Side-chain changes in a minibinder against a GA module-containing protein

The target is a GA module-containing protein from Mycoplasmopsis pullorum.

Target sequence: DKLTDLANEINDQSHANDLAALQELVENAQQAKEGLNGDEKNLEIAQAIDKLKNLSTEQKTQLKTLVEAQNSLADAQTIKQNATDLNTKLTELKAKLTDANEVKSKPIYLLESQNEQDTLNNAITQANQLLSNVQNTQFDQNNLTNLVTLTQDAQAKTESLNNAIQQLNGVHKDLIAKINEFELLTPEEKATLKETVKTFDKNLTKEQVLSHLENYLEKSKS

Starting binder: MIEEEAEKLVKKFEKIKGKSIEKQVNAMFKFLAKNGKRGVKIILEAHKMLDKKDKKIFRKMISNAADAAGVRLKKLKKKIKKKNQ

Folding the sequences together gives this model.
Amino acid sequence: DKLTDLANEINDQSHANDLAALQELVENAQQAKEGLNGDEKNLEIAQAIDKLKNLSTEQKTQLKTLVEAQNSLADAQTIKQNATDLNTKLTELKAKLTDANEVKSKPIYLLESQNEQDTLNNAITQANQLLSNVQNTQFDQNNLTNLVTLTQDAQAKTESLNNAIQQLNGVHKDLIAKINEFELLTPEEKATLKETVKTFDKNLTKEQVLSHLENYLEKSKS
Amino acid sequence: MIEEEAEKLVKKFEKIKGKSIEKQVNAMFKFLAKNGKRGVKIILEAHKMLDKKDKKIFRKMISNAADAAGVRLKKLKKKIKKKNQ
Repeated sequence: DKLTDLANEINDQSHANDLAALQELVENAQQAKEGLNGDEKNLEIAQAIDKLKNLSTEQKTQLKTLVEAQNSLADAQTIKQNATDLNTKLTELKAKLTDANEVKSKPIYLLESQNEQDTLNNAITQANQLLSNVQNTQFDQNNLTNLVTLTQDAQAKTESLNNAIQQLNGVHKDLIAKINEFELLTPEEKATLKETVKTFDKNLTKEQVLSHLENYLEKSKS
Repeated sequence: MIEEEAEKLVKKFEKIKGKSIEKQVNAMFKFLAKNGKRGVKIILEAHKMLDKKDKKIFRKMISNAADAAGVRLKKLKKKIKKKNQ
């Protein structure tokens, strides 16, 4: 066939007619073939790193340099996967942080206990500290484990935000106790608000609860 | 030095990339035989200098040369083994 014909014709080049010379040539050709495939994969990896929106240009450059310096394709792919995982977890963290800030912006939030408010505020502060830390983190050879530790931390901070938000979903359970803490409401206003809370359907959303309490909540903020 | 030799290989590649597979394989086999292990480094560097389309052609050219060399080695080994028996 075609390869057999080419193999026969190579003899006219007069470069590898003994066994040892031909063995070395085959080994070198195979190393070149394998190396070229590795270079193409490294380019693919670099392009994937360039797409990671939550990493800075400097961090992407550091990672691409490290990928090119790896002795194996498997090690380069590990760096890419770890960076991709971090990027994904940071996207999830930012989305949950947006959710947390939205919850905090509603007047109904003022009805949560101080402990629940403190828990959410602490989770928000820690998430923002992590995002700041990520921006200042180097991903050079000496600091490459940061990809894994920051990913784990981003996941943990996302879980903390979610848990803090879910505590607030029980606002109906604690509203009567919270009403007694309002310094700007008269006893009569507190009593009216407690009766209003008793009329709530247990399946109401936070927005529906907020709509029912709007006048009282605005008064309590003054 | 490797980069200068790679530039020369790129120019050679440009001249032969449109020619028959036979001519391409022979040129790469001759290059590898002449340059030994250093030739591997030159090939890798030359590949970096090529655009995406030419990279694909270059990789196929080297793969064909490696396969042909492998076939030749198997034939030589059979010939030697037959003589020794």

All structures and binding effects described here are computed predictions, not measurements.

The first mutant is L32Y/R59M/R72G. In the starting binder, our initial parent, Leu32 (helix 2) touches target Leu25 and Ala29. On helix 4, Arg59 forms a salt bridge with target Glu40, and Arg72 hydrogen-bonds to the target's Ala7 backbone. Predicted binding is about the same, so the parent stays. Both arginine bonds disappear, but Tyr32 reaches target Asn28 and new backbone hydrogen bonds form elsewhere, perhaps compensating.

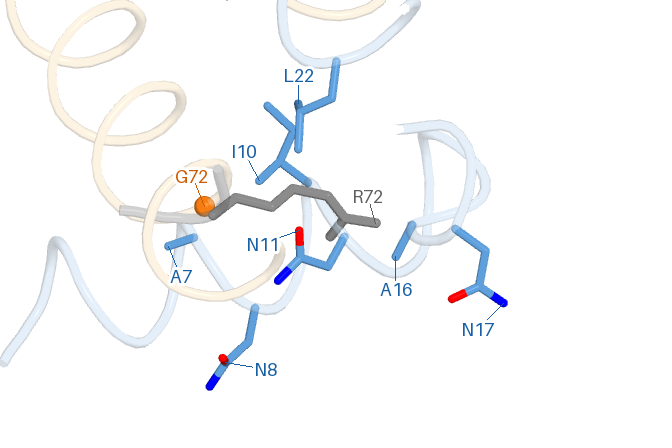
R72G near target Ala7, Ile10 and Leu22, with the old side chain gray, the new residue orange and target residues blue. These views use one predicted model apiece and draw its polar contacts as dashes; only those that persist from model to model count as bonds in the text.

E22Q/F29M alters helix 2, where Glu22 lies near the target's like-charged Glu9 and Phe29 nestles among target Ile10, Ala16, Leu22 and Leu25. By the model, binding is about as likely as before. Met29 touches only target His15, a loss that relief of the charge repulsion may offset.

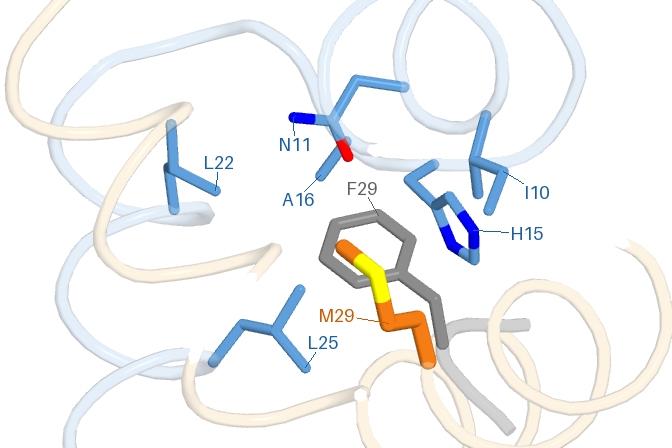
F29M beside target Ile10, His15 and Leu25.

In I21V/L32V/I62R, the original Ile21 (helix 2) grazes target Leu6, Leu32 meets target Leu25, and Ile62 (helix 4) rests against target Ala32 and Leu36. This mutant is far less likely to bind, by the model, which cannot place it reliably. Burying a charge at position 62 is a plausible cause, though untested alone.

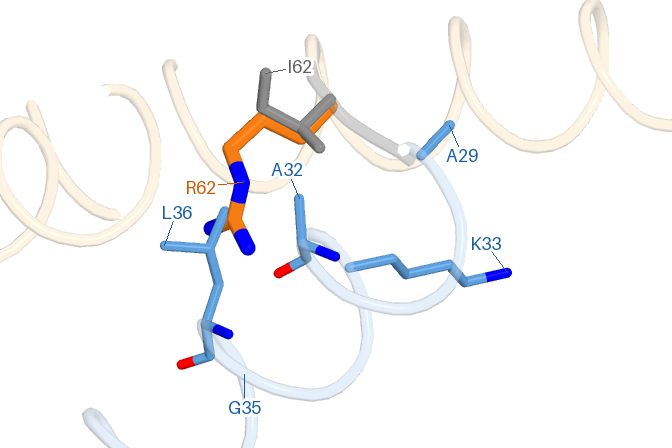
I62R overlaid on the parent's pose, near target Ala32 and Leu36.

V25E/A33F/L73K replaces Val25 and Ala33 on helix 2, which touch target Leu6 and His15 respectively, and Leu73 on helix 4, which covers target Leu22, Gln23 and Val26. It is predicted to bind more weakly. The binder shifts, Glu25 loses steady contact, and Phe33 meets target Leu25. Charges probably suit these greasy surfaces poorly.

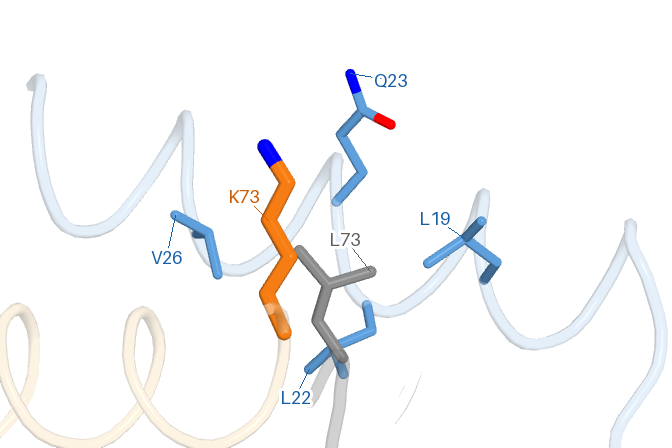
L73K against target Leu22, Gln23 and Val26.

A66L/L73R changes that same leucine and Ala66 (helix 4), which sits against target Ala29 and Lys33. The pair is predicted to destabilize the complex. The binder moves again, and Arg73 retains only target Val26. Added bulk at 66 or charge at 73 could be responsible.

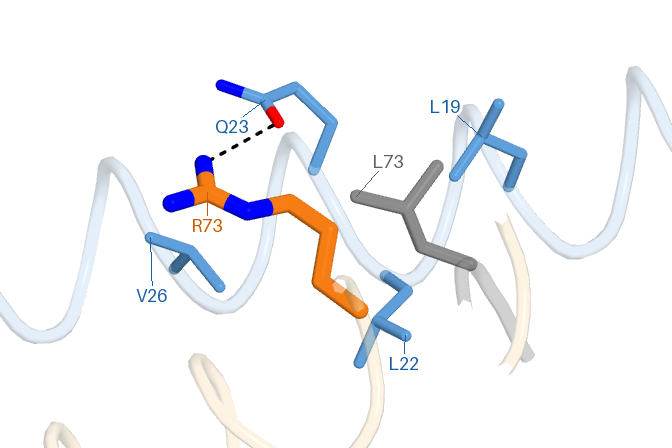
L73R near target Leu22 and Val26.

E22D/L44G shortens Glu22, beside target Leu6 and Glu9, and strips Leu44 (helix 3), which touches target Gly35 and Leu36. Predicted binding hardly moves. Asp22 keeps the like-charge pairing and Gly44 makes little contact, suggesting the leucine contributes modestly.

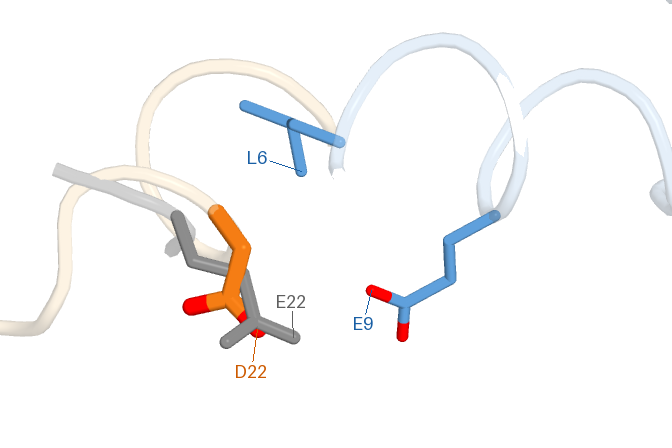
E22D beside target Leu6 and Glu9.

F29W/A69M/K75R enlarges Phe29 in its hydrophobic patch and two helix 4 residues: Ala69, against target Val26, and Lys75, hydrogen-bonded to target Asn8. The complex is predicted to be about equally stable. Trp29 and Met69 both touch target Leu25, while Arg75 finds no steady partner, so the lost bond may be dispensable.

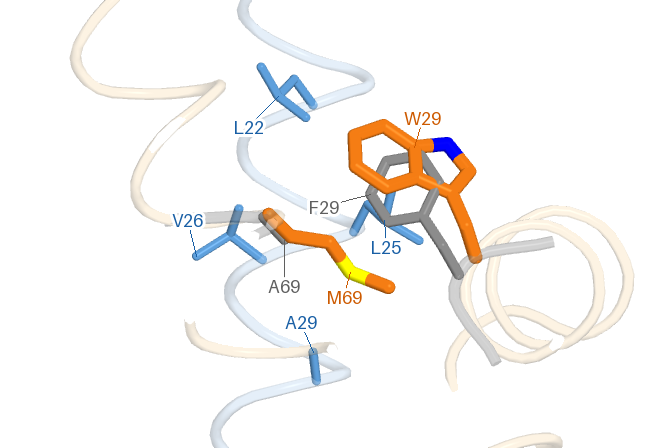
F29W/A69M near target Leu22 and Leu25, with the parent overlaid on the new pose.

In K30S/K52F/I80F, Lys30 (helix 2) originally brushes target Gln13; on helix 4, Lys52 has no lasting contact and Ile80 touches target Leu19. These changes are predicted to boost binding, and the mutant becomes the parent. Phe52 reaches target Leu43, Phe80 keeps target Leu19, and binder Asn26 bonds to the target's Asn11 backbone. Wider hydrophobic coverage may explain the shared gain.

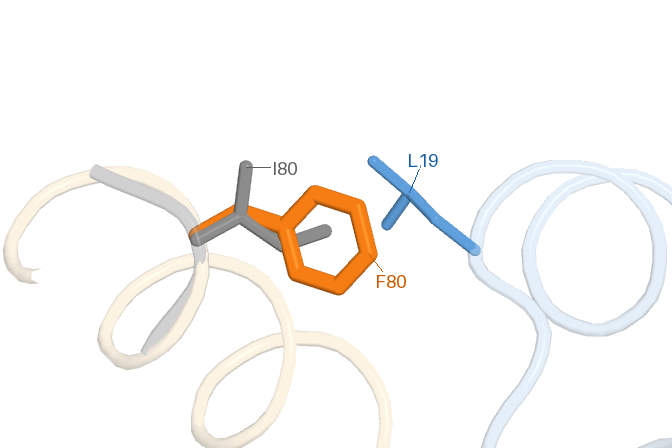
I80F against target Leu19.

F52Y/R59D changes Phe52, on target Leu43, and Arg59, paired with target Glu40. The model finds binding about equally likely. Tyr52 keeps its contact, while Asp59 now faces a like charge. A new salt bridge between binder Glu22 and target Lys2 may compensate.

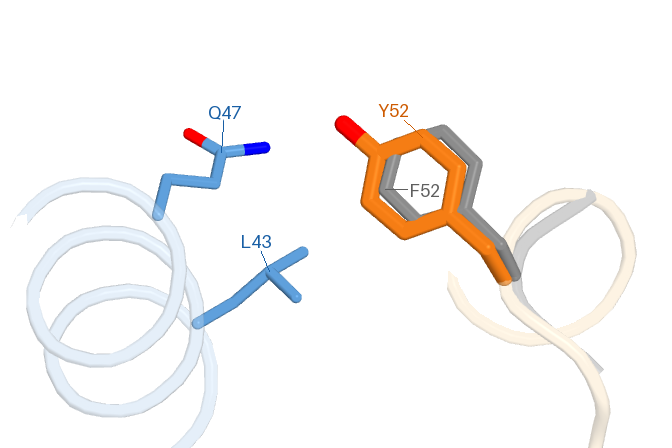
F52Y near target Leu43 and Gln47.

E22Q/L44Y revisits Glu22, near target Glu9, and Leu44, on target Gly35 and Leu36. The mutant is predicted to bind more tightly and becomes the parent. Gln22 hydrogen-bonds to the backbone of target Leu6 and Glu9, and Tyr44 to that of target Gln31, while helix 3 gains bonds to target Asn71. Both new side chains can donate hydrogen bonds, unlike the old ones, which probably helps, though neither is tested alone.

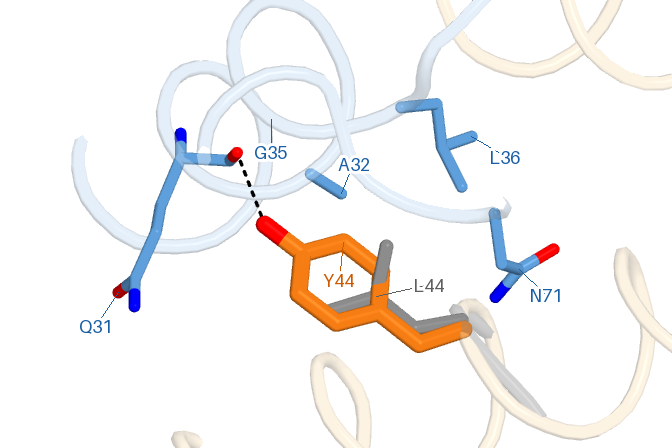
L44Y near target Gln31, Leu36 and Asn71, with the parent overlaid on the new pose.

F29V/K48E/A66D replaces Phe29 in its broad patch, Lys48 (helix 3) against target Asn71, and Ala66 against target Ala29 and Lys33. The combination is predicted to diminish binding. Asp66 gains a salt bridge to target Lys33, but Val29 keeps only target Ile10 and Leu25, and Glu48 disengages. The losses apparently outweigh the new charge pair.

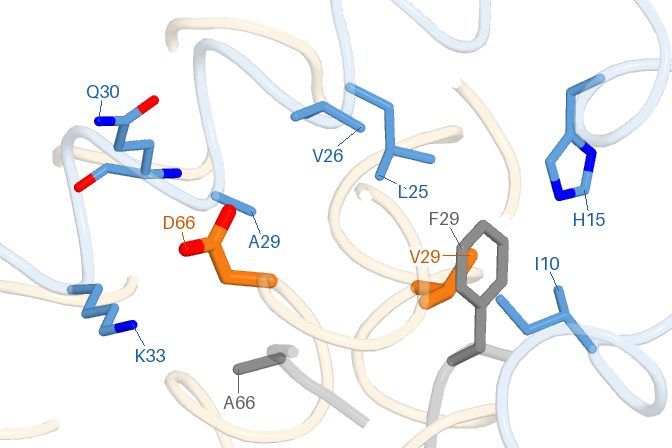
F29V/A66D with target Ile10, Leu25 and Lys33.

A33I/Y44R changes Ala33, beside target His15, and Tyr44, bonded to target Gln31. By the model, this mutant is less likely to bind. Ile33 meets target Leu25 and Arg44 pairs with target Asp39, but positions 22 and 44 lose their bonds to the target backbone. Bulk at 33 may displace helix 2, as Phe33 also suggests.

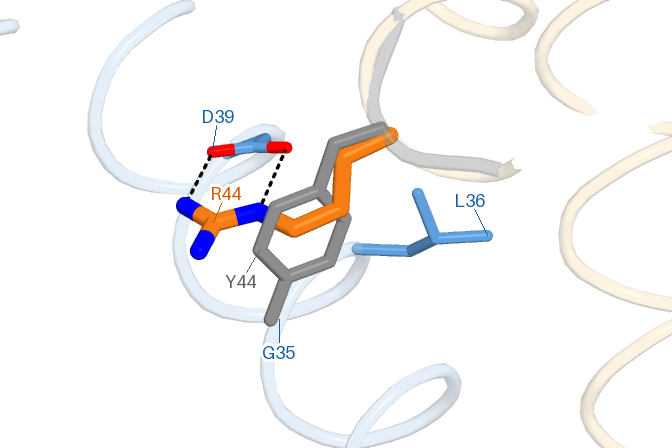
Y44R near target Gly35 and Asp39, with the parent overlaid on the new pose.

A68L/R72K alters helix 4, where Ala68 touches target Leu6 and Arg72 now hydrogen-bonds to target Asn17 and the backbone of target Ala7 and Ala16. It is predicted to bind much more weakly. Leu68 touches more of the target, yet Lys72 makes none of those bonds, and binder Gln22 loses its bonds to the backbone. Lysine may fail to replace arginine's branched donor group, or Leu68 may crowd the site.

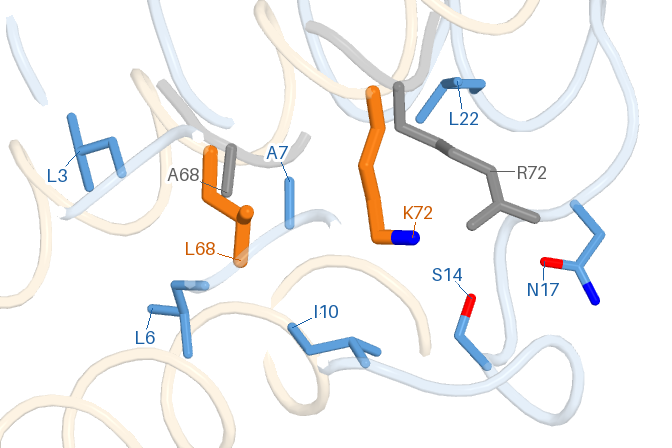
A68L/R72K near target Leu6, Ala7 and Asn17.

R72E/L76I changes that arginine and its helix 4 neighbor Leu76, which lies on target Asn17, Leu19 and Leu22. This is predicted to destabilize the complex greatly. Glu72 disengages, Ile76 keeps only the leucines, and Gln22 again loses its bonds. Since the earlier Gly72 mutant is tolerated, Arg72 may matter chiefly once its fuller network has formed, or the companion changes may share the blame.

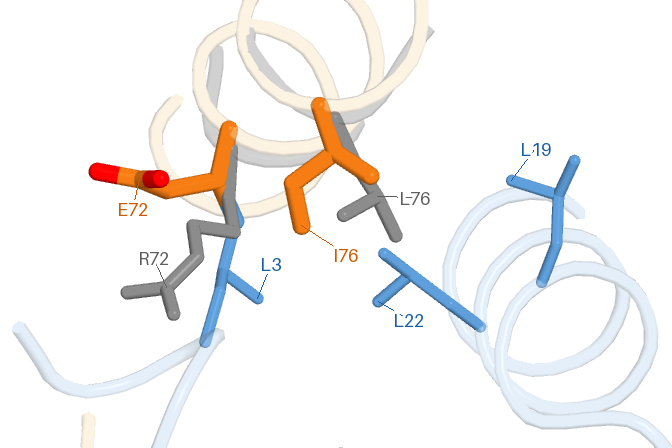
R72E/L76I near target Leu19 and Leu22, with the parent overlaid on the new pose.

F29V/R59K replaces Phe29, spread from target Ile10 to Leu25, and Arg59, now bonded to target Asn37 and Asp39. Weaker binding is predicted. Lys59 switches to target Glu40, and Val29 again covers little. Earlier mutants tolerate methionine and tryptophan at 29, so short, branched valine may lack the necessary reach.

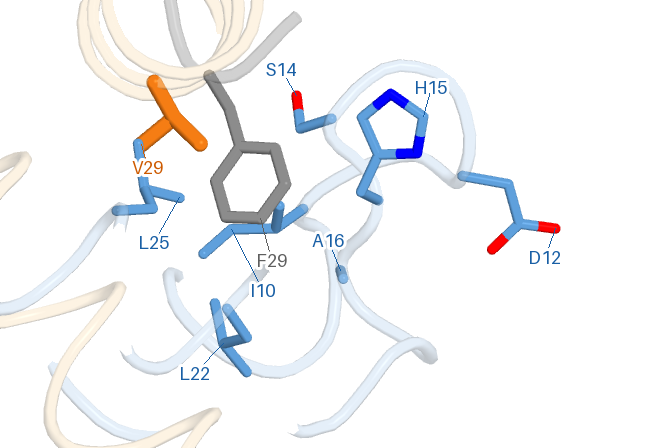
F29V among target Ile10, His15, Leu22 and Leu25.

L32Y/G70F changes Leu32, on target Leu25 and Ala29, and Gly70 (helix 4), which scarcely reaches target Val26. The pair is predicted to stabilize the complex and is kept. Tyr32 adds target Asn28 and Ala32, and Phe70 settles on target Val26. The rings probably fill spare space; Tyr32 appears earlier without a net gain, which hints at Phe70 but does not isolate it.

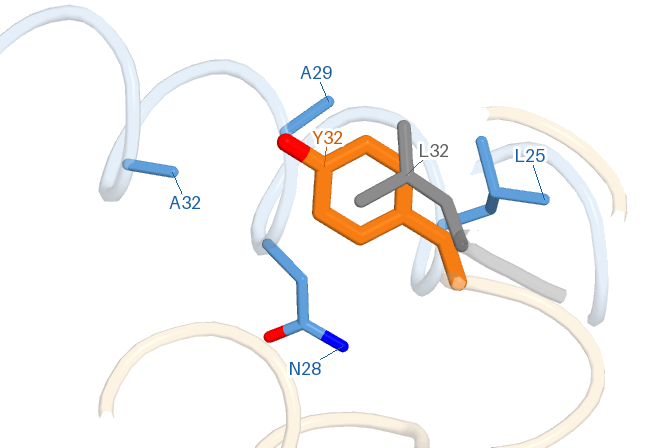
L32Y beside target Leu25, Asn28, Ala29 and Ala32.

That mutant is the best overall. It carries E22Q/K30S/L32Y/L44Y/K52F/G70F/I80F and, by the model, is far more likely to bind than the starting design.

Final binder: MIEEEAEKLVKKFEKIKGKSIQKQVNAMFSFYAKNGKRGVKIIYEAHKMLDFKDKKIFRKMISNAADAAFVRLKKLKKKFKKKNQ

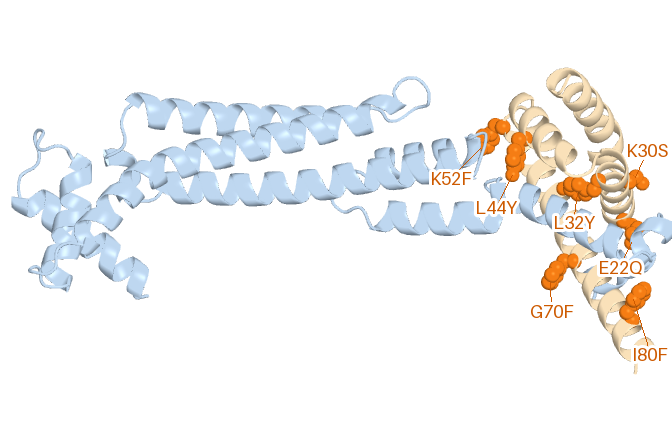
The final complex, with the target pale blue, the binder pale orange and side chains that differ from the start as orange spheres.

The predictions favor a hydrophobic center. On the binder, that means a long or aromatic side chain at 29 and nonpolar residues at 25, 62 and 73, covering target Leu6, Ile10, Leu22, Leu25, Val26 and Leu36. They also favor aromatics at binder positions 32, 52, 70 and 80, although these gains come in combinations. Around the center, they favor side chains that donate hydrogen bonds to the target backbone, especially Gln22, Tyr44 and Arg72.

The changes to avoid, each judged alongside others, are charges at binder positions 25, 62 and 73, valine at 29, larger replacements for Ala33, Ala66 or Ala68, and loss of Arg72 once its network has formed. In these predictions, a new salt bridge does not make up for lost packing and backbone hydrogen bonds.